The target was Toxin ParE1/3/4 from Micrococcales.

Target sequence: MSVRRVVTSASADEDILGAIDYYVLSGAIDAASGFIDALQDAKDLIAEFPAIGSSRFALETEILDLRDVGVKRFPFIIFYTDDADAVRIHRVLHNSRDLPVGLAGA

Starting nanobody (both chains numbered sequentially): EVQLVESGGGLVQAGGSLRLSCAASGSSLRVFLTRWYRQAPGKQRELVASITSGGNTAYVDSVKGRFTISRDNAENTLYLQMNSLKPEDTAVYYCWDFRSLDDGSQYWGQGTQVTVSS

Predicted starting complex, target first:
């Protein structure tokens, strides 16, 4: 079993930065740290098991290879594809504020 | 490989000031969040200050108004300005950052000693 290279899009980086800023500004000292740890865990999971994510948004978005995994204990979902060169994280979206608008019509 | 190197520690009298620096080497990857931590003898490591890539800051109550975290993006260097130092601030100070998920995500420095004499 090989671990896949994981890359993030510019949009995913902006999503992550926004979430971190939100937790820091809210004064939730441990929440930002927990979110970062949960992100790292989710990234490691899809690097090892790229097919583990749900395909529930693939048809709605018309992105047939789109998969998603949740960020444990946080209301965020990682959207990714298992591309030839890498597992590509496209978005990290809040599950009640950003969907489906964040998926560009999903 | 990313390395974080702290500097600027030393011995200072109570009421004095120090400026700690943390230089990153080996990578120019985006840094999402950086922090200073400290660990006094026999105690657990504790958060001191945080700064996001957007410039938003947070501090533990015991240092508010005395310490200022900042970052120089051109120099890729994190700073902690420590004023009105107290003996209670004596500790090894560590920098830490969180970087892009497409590499290793969290990095620690080796620490710099700050000693505040009464």
């Amino acid at each position: 079993m090989s671990v896949r290279r994981v890359v993030t899009s510019a949009s995913a980086d902006e999503d992550i930065l926004g979430a971190i800023d939100y937790y820091v500004l809210s004064g939730a000292i441990d929440a930002a740290s927990g979110f970062i740890d949960a992100l790292q865990d989710a990234k490691d999971l899809i690097a090892e098991f790229p097919a583990i994510g749900s395909s529930r948004f693939a048809l709605e978005t018309e992105i047939l290879d789109l998969r998603d995994v949740g960020v444990k204990r946080f209301p965020f979902i990682i959207f990714y594809t298992d591309d030839a060169d890498a597992v590509r994280i496209h978005r990290v979206l809040h599950n009640s504020r950003d969907l489906p608008v964040g998926l560009a019509g999903a | 490989e990313v390395q974080l190197v702290e500097s600027g520690g030393g011995l200072v009298q109570a009421g004095g000031s120090l400026r700690l620096s943390c230089a990153a080497s080996g990578s120019s990857l985006r840094v999402f969040l950086t922090r200073w931590y400290r660990q006094a003898p026999g105690k657990q490591r504790e958060l001191v200050a945080s700064i996001t890539s957007g410039g938003n800051t947070a501090y533990v109550d015991s240092v508010k108004g005395r310490f200022t975290i900042s970052r120089d993006n051109a120099e890729n260097t994190l700073y902690l300005q420590m004023n009105s130092l107290k003996p209670e601030d004596t500790a090894v100070y560590y920098c830490w950052d969180f970087r892009s998920l497409d590499d290793g995500s969290q990095y620690w420095g080796q620490g710099t000693q700050v000693t505040v004499s009464s």

All structures and binding effects here were predicted computationally, and none is an experimental result.

## Round 1: F32S

Binder F32, in CDR1, lay against target D13, I16, L17 and I20. What F32S produced was weaker predicted binding. The variant could not be placed on the target with confidence, probably because a small polar serine left this largely hydrophobic helix face uncovered.

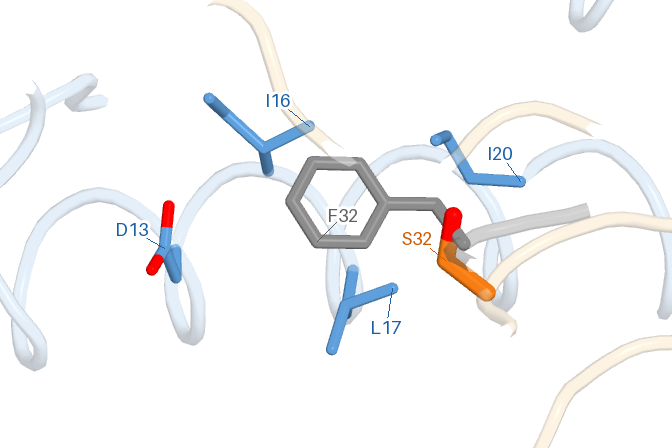
F32S beside target D13, I16, L17 and I20, with the old side chain gray, the new one orange and target residues blue. These views use one predicted model apiece and draw its polar contacts as dashes; the discussion ignores those that don't recur across predictions.

## Round 2: F98L

In CDR3, binder F98 rested on target I20 and I36. Introducing F98L compromised the computed affinity. No reliable pose emerged, suggesting that leucine, though hydrophobic, could not fill the space as the ring did.

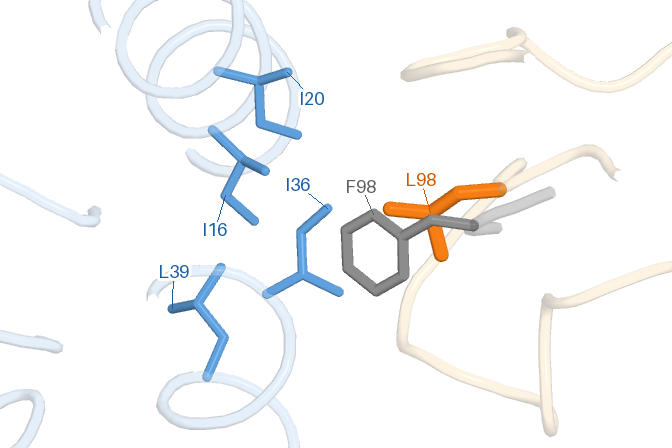
F98L with target I16, I20, I36 and L39.

## Round 3: S105D

Binder S105, in CDR3, hydrogen-bonded to target Q40. For S105D, predicted binding stayed about the same, and the parent (the best design so far) was kept. Aspartate retained the bond and added a salt bridge to target K43, whose benefit may have been offset by the cost of desolvating both charges.

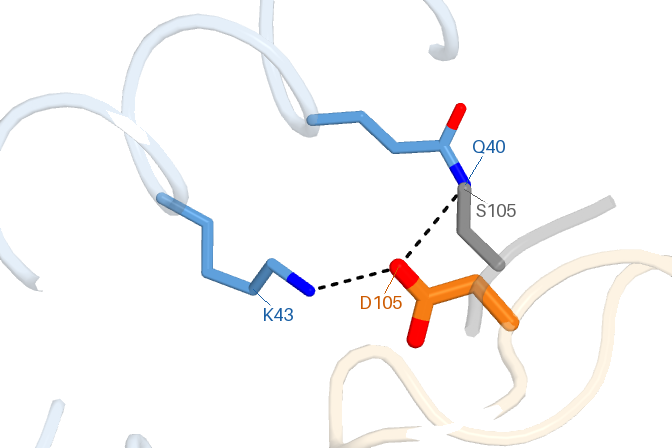
S105D with target Q40 and K43.

## Round 4: F98I/S105T

This pair replaced the binder ring covering target I20 and I36 and the serine bonded to target Q40. Modelled affinity turned out far lower. There was no dependable pose to inspect. Losing the ring plausibly contributed, as in round 2, but the mutations' effects could not be separated.

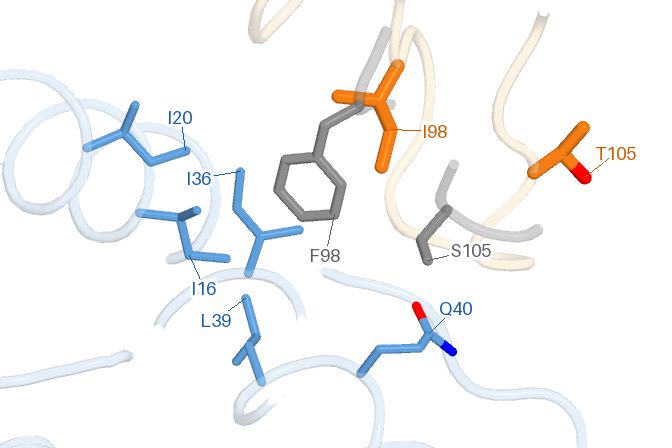
F98I/S105T with target I16, I20, I36, L39 and Q40.

## Round 5: A58V

Binder A58, in CDR2, only grazed target V24. The A58V variant seemed, in the model, to bind about as strongly as the parent, which stayed. Valine packed against target V24 and I29, but binder N56 lost its hydrogen bond to target D21, perhaps cancelling the gain.

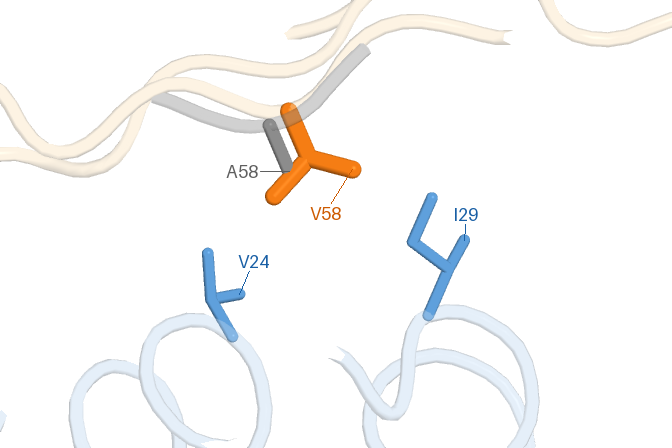
A58V with target V24 and I29.

## Round 6: F98I/L101W

Binder F98 contacted target I20 and I36, while its CDR3 neighbour L101 lay among target I16, L39, Q40 and K43. With F98I/L101W in place, the binder was predicted to underperform the parent. Its pose was uncertain. Isoleucine may have underfilled one site, or tryptophan crowded the other.

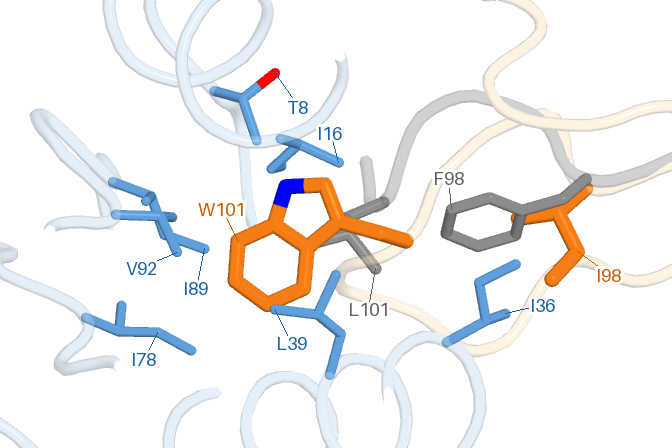
F98I/L101W laid onto the parent's pose, with target T8, I16, I36, L39, I78, I89 and V92.

## Round 7: A58S/F98L

Binder A58 sat just within reach of target V24, and F98 on target I20 and I36. The two mutations produced weaker computed binding. No convincing pose was found. F98L had done the same alone, so little could be learned about serine at 58.

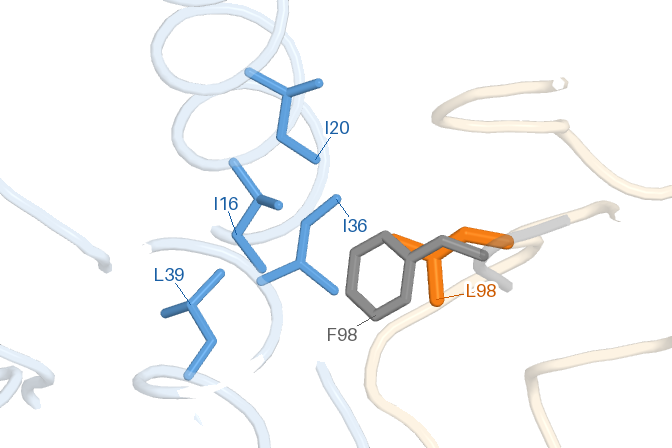
F98L with target I16, I20, I36 and L39.

## Round 8: N56A

In CDR2, binder N56 hydrogen-bonded to target D21 and leaned on L25. N56A roughly conserved the predicted affinity and was not adopted. Alanine gave up the bond but packed against target V24 and L25, suggesting that nonpolar contact could compensate here.

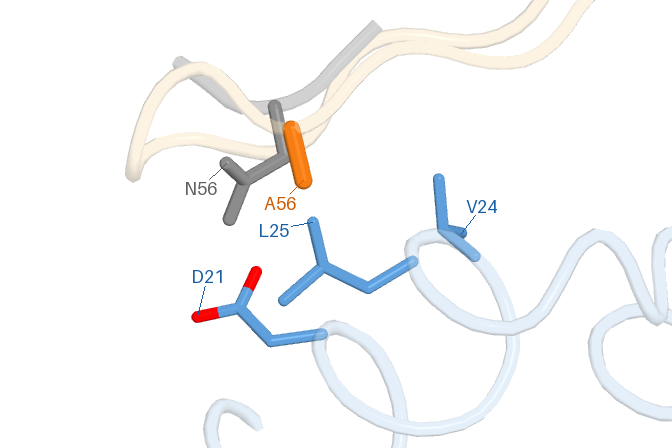
N56A with target D21, V24 and L25.

## Round 9: G54D

Binder G54, in CDR2, made only slight contact with target D21. For G54D, modelled binding deteriorated. The complex had no trustworthy pose, and repulsion between the new carboxylate and target D21 was a likely cause.

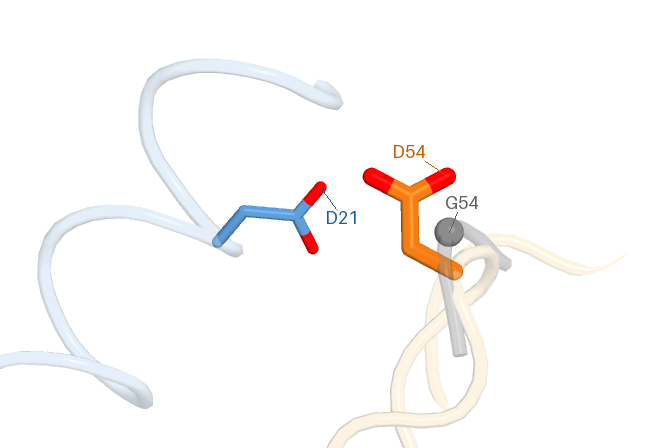
G54D with target D21.

## Round 10: G54N

The same binder glycine, skimming target D21, became asparagine. Predicted affinity turned out higher, and G54N entered the parent. N54 packed against target L17 and D21 and hydrogen-bonded to D21. Its neutral amide could donate a bond where the similarly sized aspartate presumably repelled. Elsewhere, binder R30 gained contact with target D13, while binder F32 and L101 lost target L17 and I16, respectively.

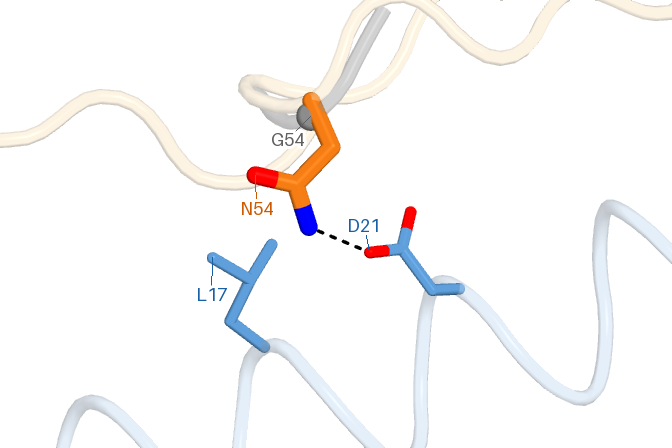
G54N with target L17 and D21.

## Round 11: N54Q/F98S

Binder N54 touched target L17 and bonded to D21, and binder F98 covered target I20 and I36. The N54Q/F98S variant was expected to bind less strongly than the parent. Q54 still touched target D21 but lost the hydrogen bond and L17, while S98 reached only target I36. Either loss could have mattered, and added packing by binder F32 and L33 apparently did not compensate.

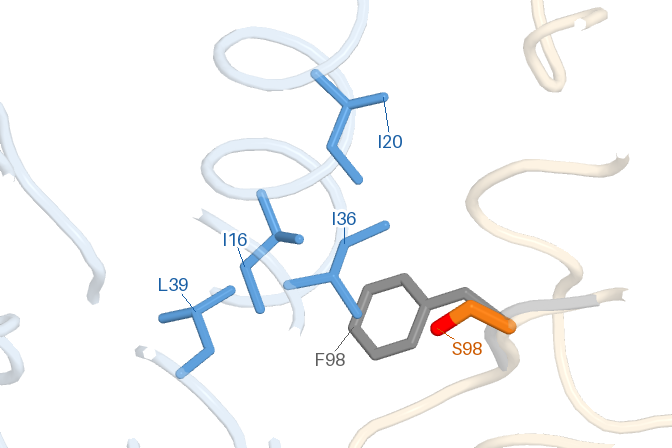
F98S with target I16, I20, I36 and L39.

## Round 12: R30V

Binder R30, in CDR1, lay against target D13 and formed a salt bridge with it. With R30V, the binder roughly matched the parent in the prediction, and arginine stayed. Valine made no lasting target contact, while binder Q106 gained a hydrogen bond to target Q40. The salt bridge appeared dispensable in this design.

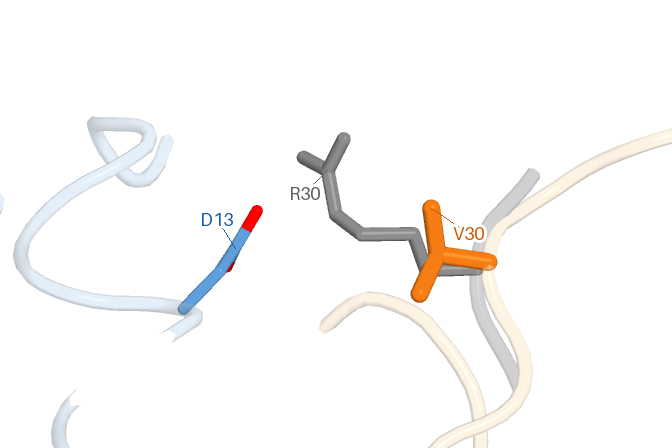
R30V with target D13.

## Round 13: T52R

Binder T52, in CDR2, hydrogen-bonded to target D21 and packed against D21 and V24. What T52R produced was much weaker predicted binding. No pose could be assigned confidently. Despite a charge complementary to target D21, arginine was probably too large for a position so close to the helix.

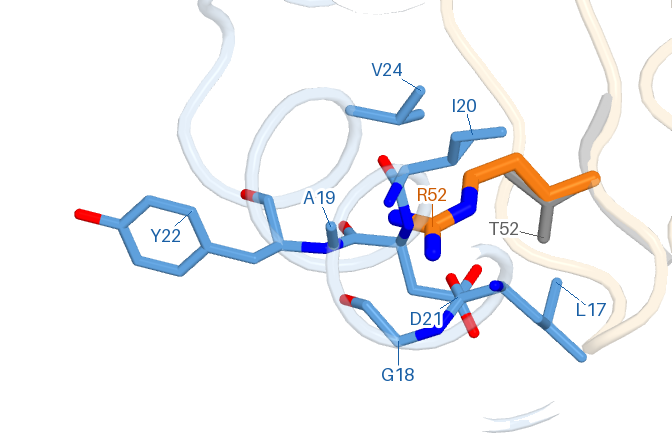
T52R laid onto the parent's pose, with target L17, G18, A19, I20, D21, Y22 and V24.

## Round 14: F32L

Binder F32 now contacted target D13, I16 and I20. F32L improved the computed affinity and was carried forward. Leucine touched only target I16, but binder L101 regained I16, and binder S100 and Q106 hydrogen-bonded to target T8 and Q40, respectively. A smaller side chain that, unlike serine, remained hydrophobic may have let CDR3 settle better.

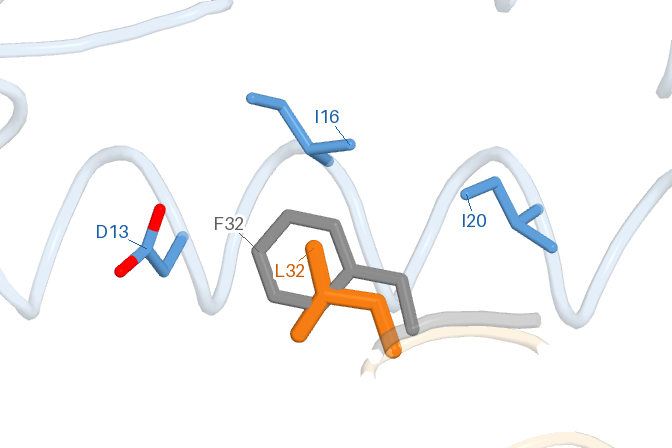
F32L with target D13, I16 and I20.

## Round 15: R30F

In this parent, binder R30 formed a salt bridge with target E14. For R30F, predicted binding worsened. Phenylalanine merely brushed target L17, and binder S100 lost its bond to target T8. Since valine had been tolerated earlier, the bulky ring may have mattered as much as the missing charge, though the parents differed.

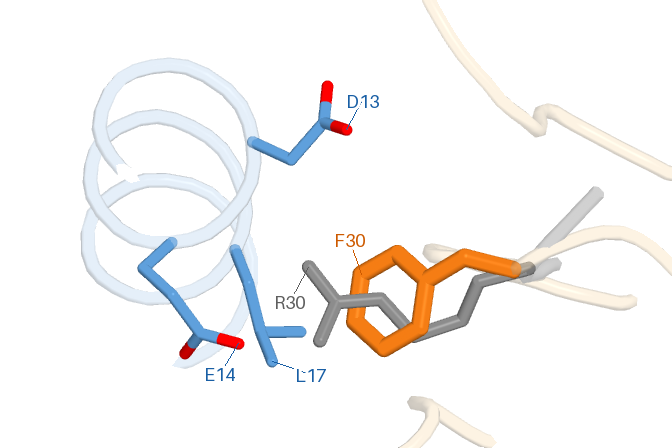
R30F with target D13, E14 and L17.

## Round 16: D102S/Q106S

In CDR3, binder D102 rested on target V7, and binder Q106 packed against and hydrogen-bonded to target Q40. Modelled affinity after D102S/Q106S was essentially unchanged, so the parent stayed. S102 bonded to the backbone of target T8, and S106 kept a bond to Q40. These small polar residues seemed adequate substitutes.

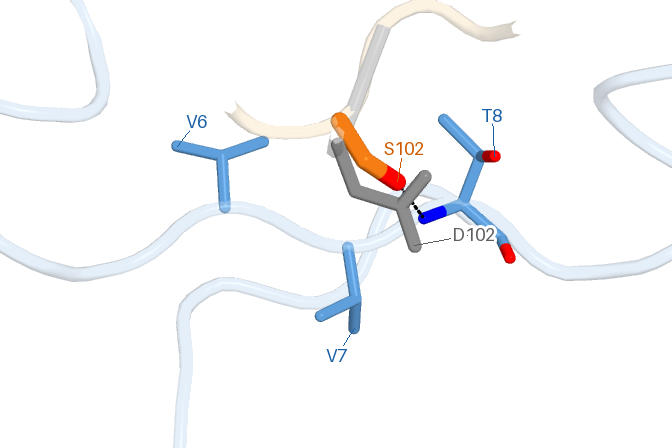
D102S with target V6, V7 and T8.

## Round 17: T34S/S100G

Binder T34, in CDR1, had no persistent target contact, whereas S100, in CDR3, hydrogen-bonded to target T8 and D13. The T34S/S100G variant was predicted to bind more strongly than the parent and replaced it. Neither new residue touched the target steadily, so the contacts did not explain the gain. A change in loop shape was possible, but neither mutation was tested alone.

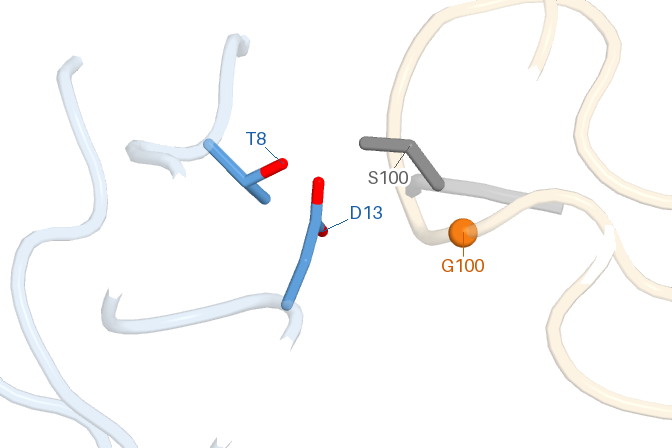
S100G with target T8 and D13.

## Round 18: L32I

Binder L32 packed against target I16. With L32I in place, the binder performed about like the parent in the model, and leucine was retained. Isoleucine reached target L17 as well as I16, while binder R30 lost its salt bridge to target E14. Either medium-sized aliphatic side chain appeared to suit this patch.

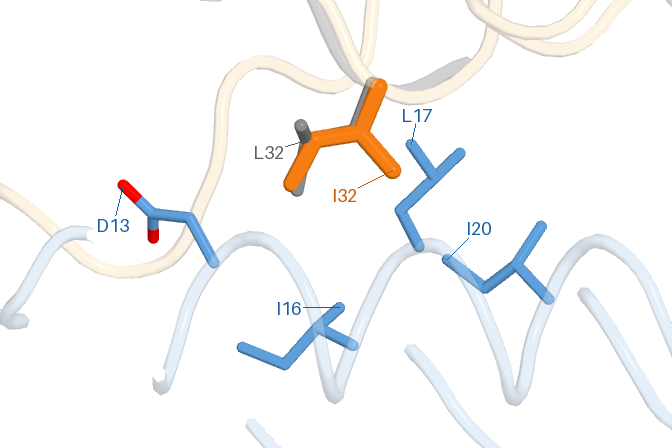
L32I with target D13, I16, L17 and I20.

## Round 19: N54G

Binder N54 lay against target L17 and D21 and hydrogen-bonded to D21. Reverting it with N54G produced weaker predicted binding. Glycine scarcely reached either residue, and binder R30 traded its salt bridge with target E14 for packing against D13. This supported the value of asparagine inferred in round 10.

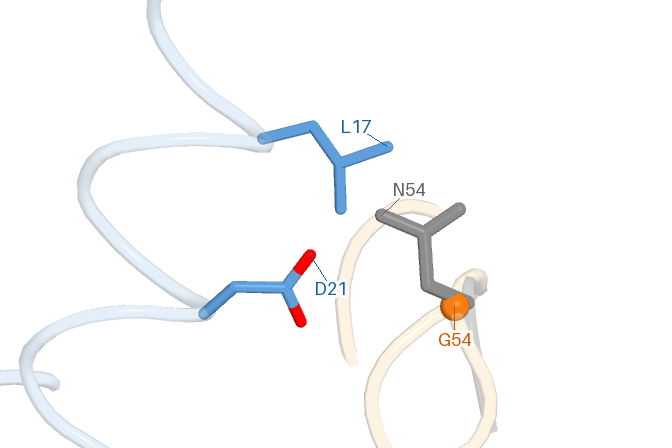
N54G with target L17 and D21.

## The final design and the target's preferences

The best design came from round 17 and carried F32L/T34S/G54N/S100G. It was predicted to bind far better than the start, with a confidently modelled interface.

Final sequence: EVQLVESGGGLVQAGGSLRLSCAASGSSLRVLLSRWYRQAPGKQRELVASITSNGNTAYVDSVKGRFTISRDNAENTLYLQMNSLKPEDTAVYYCWDFRGLDDGSQYWGQGTQVTVSS

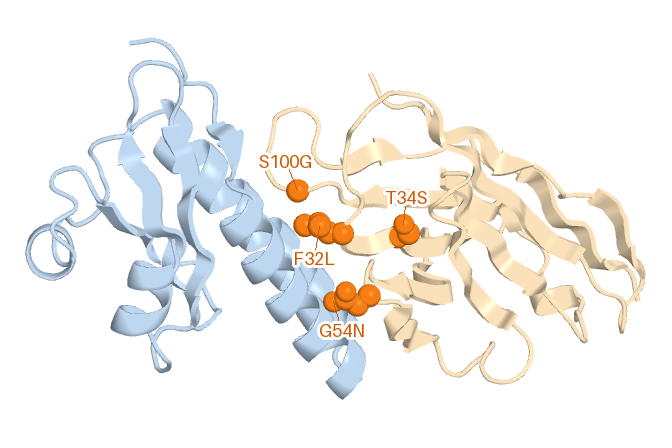
The final complex, with the target pale blue, the binder pale orange and side chains that differ from the start as orange spheres.

The predictions favored hydrophobic cover for the target's helical face. Binder F98 lay on target I16, I20 and I36, and every variant lacking that ring fared worse. Binder position 32 did best with leucine or isoleucine against target I16. Binder L33 covered target I20, and L101 spanned target T8, I16, L39, Q40 and K43, though neither was mutated alone.

Around target D21, the predictions favored compact, neutral hydrogen-bond donors, namely binder T52 and N54. Binder positions 56, 58, 102, 105 and 106 accepted some substitutions without clear gain, and an extra salt bridge or packing contact did not guarantee improvement. Binder S34 and G100 were favored as a pair.

The predictions argued against replacing the binder's ring at 98, and against serine at 32, phenylalanine at 30, arginine at 52, and aspartate or glycine at 54.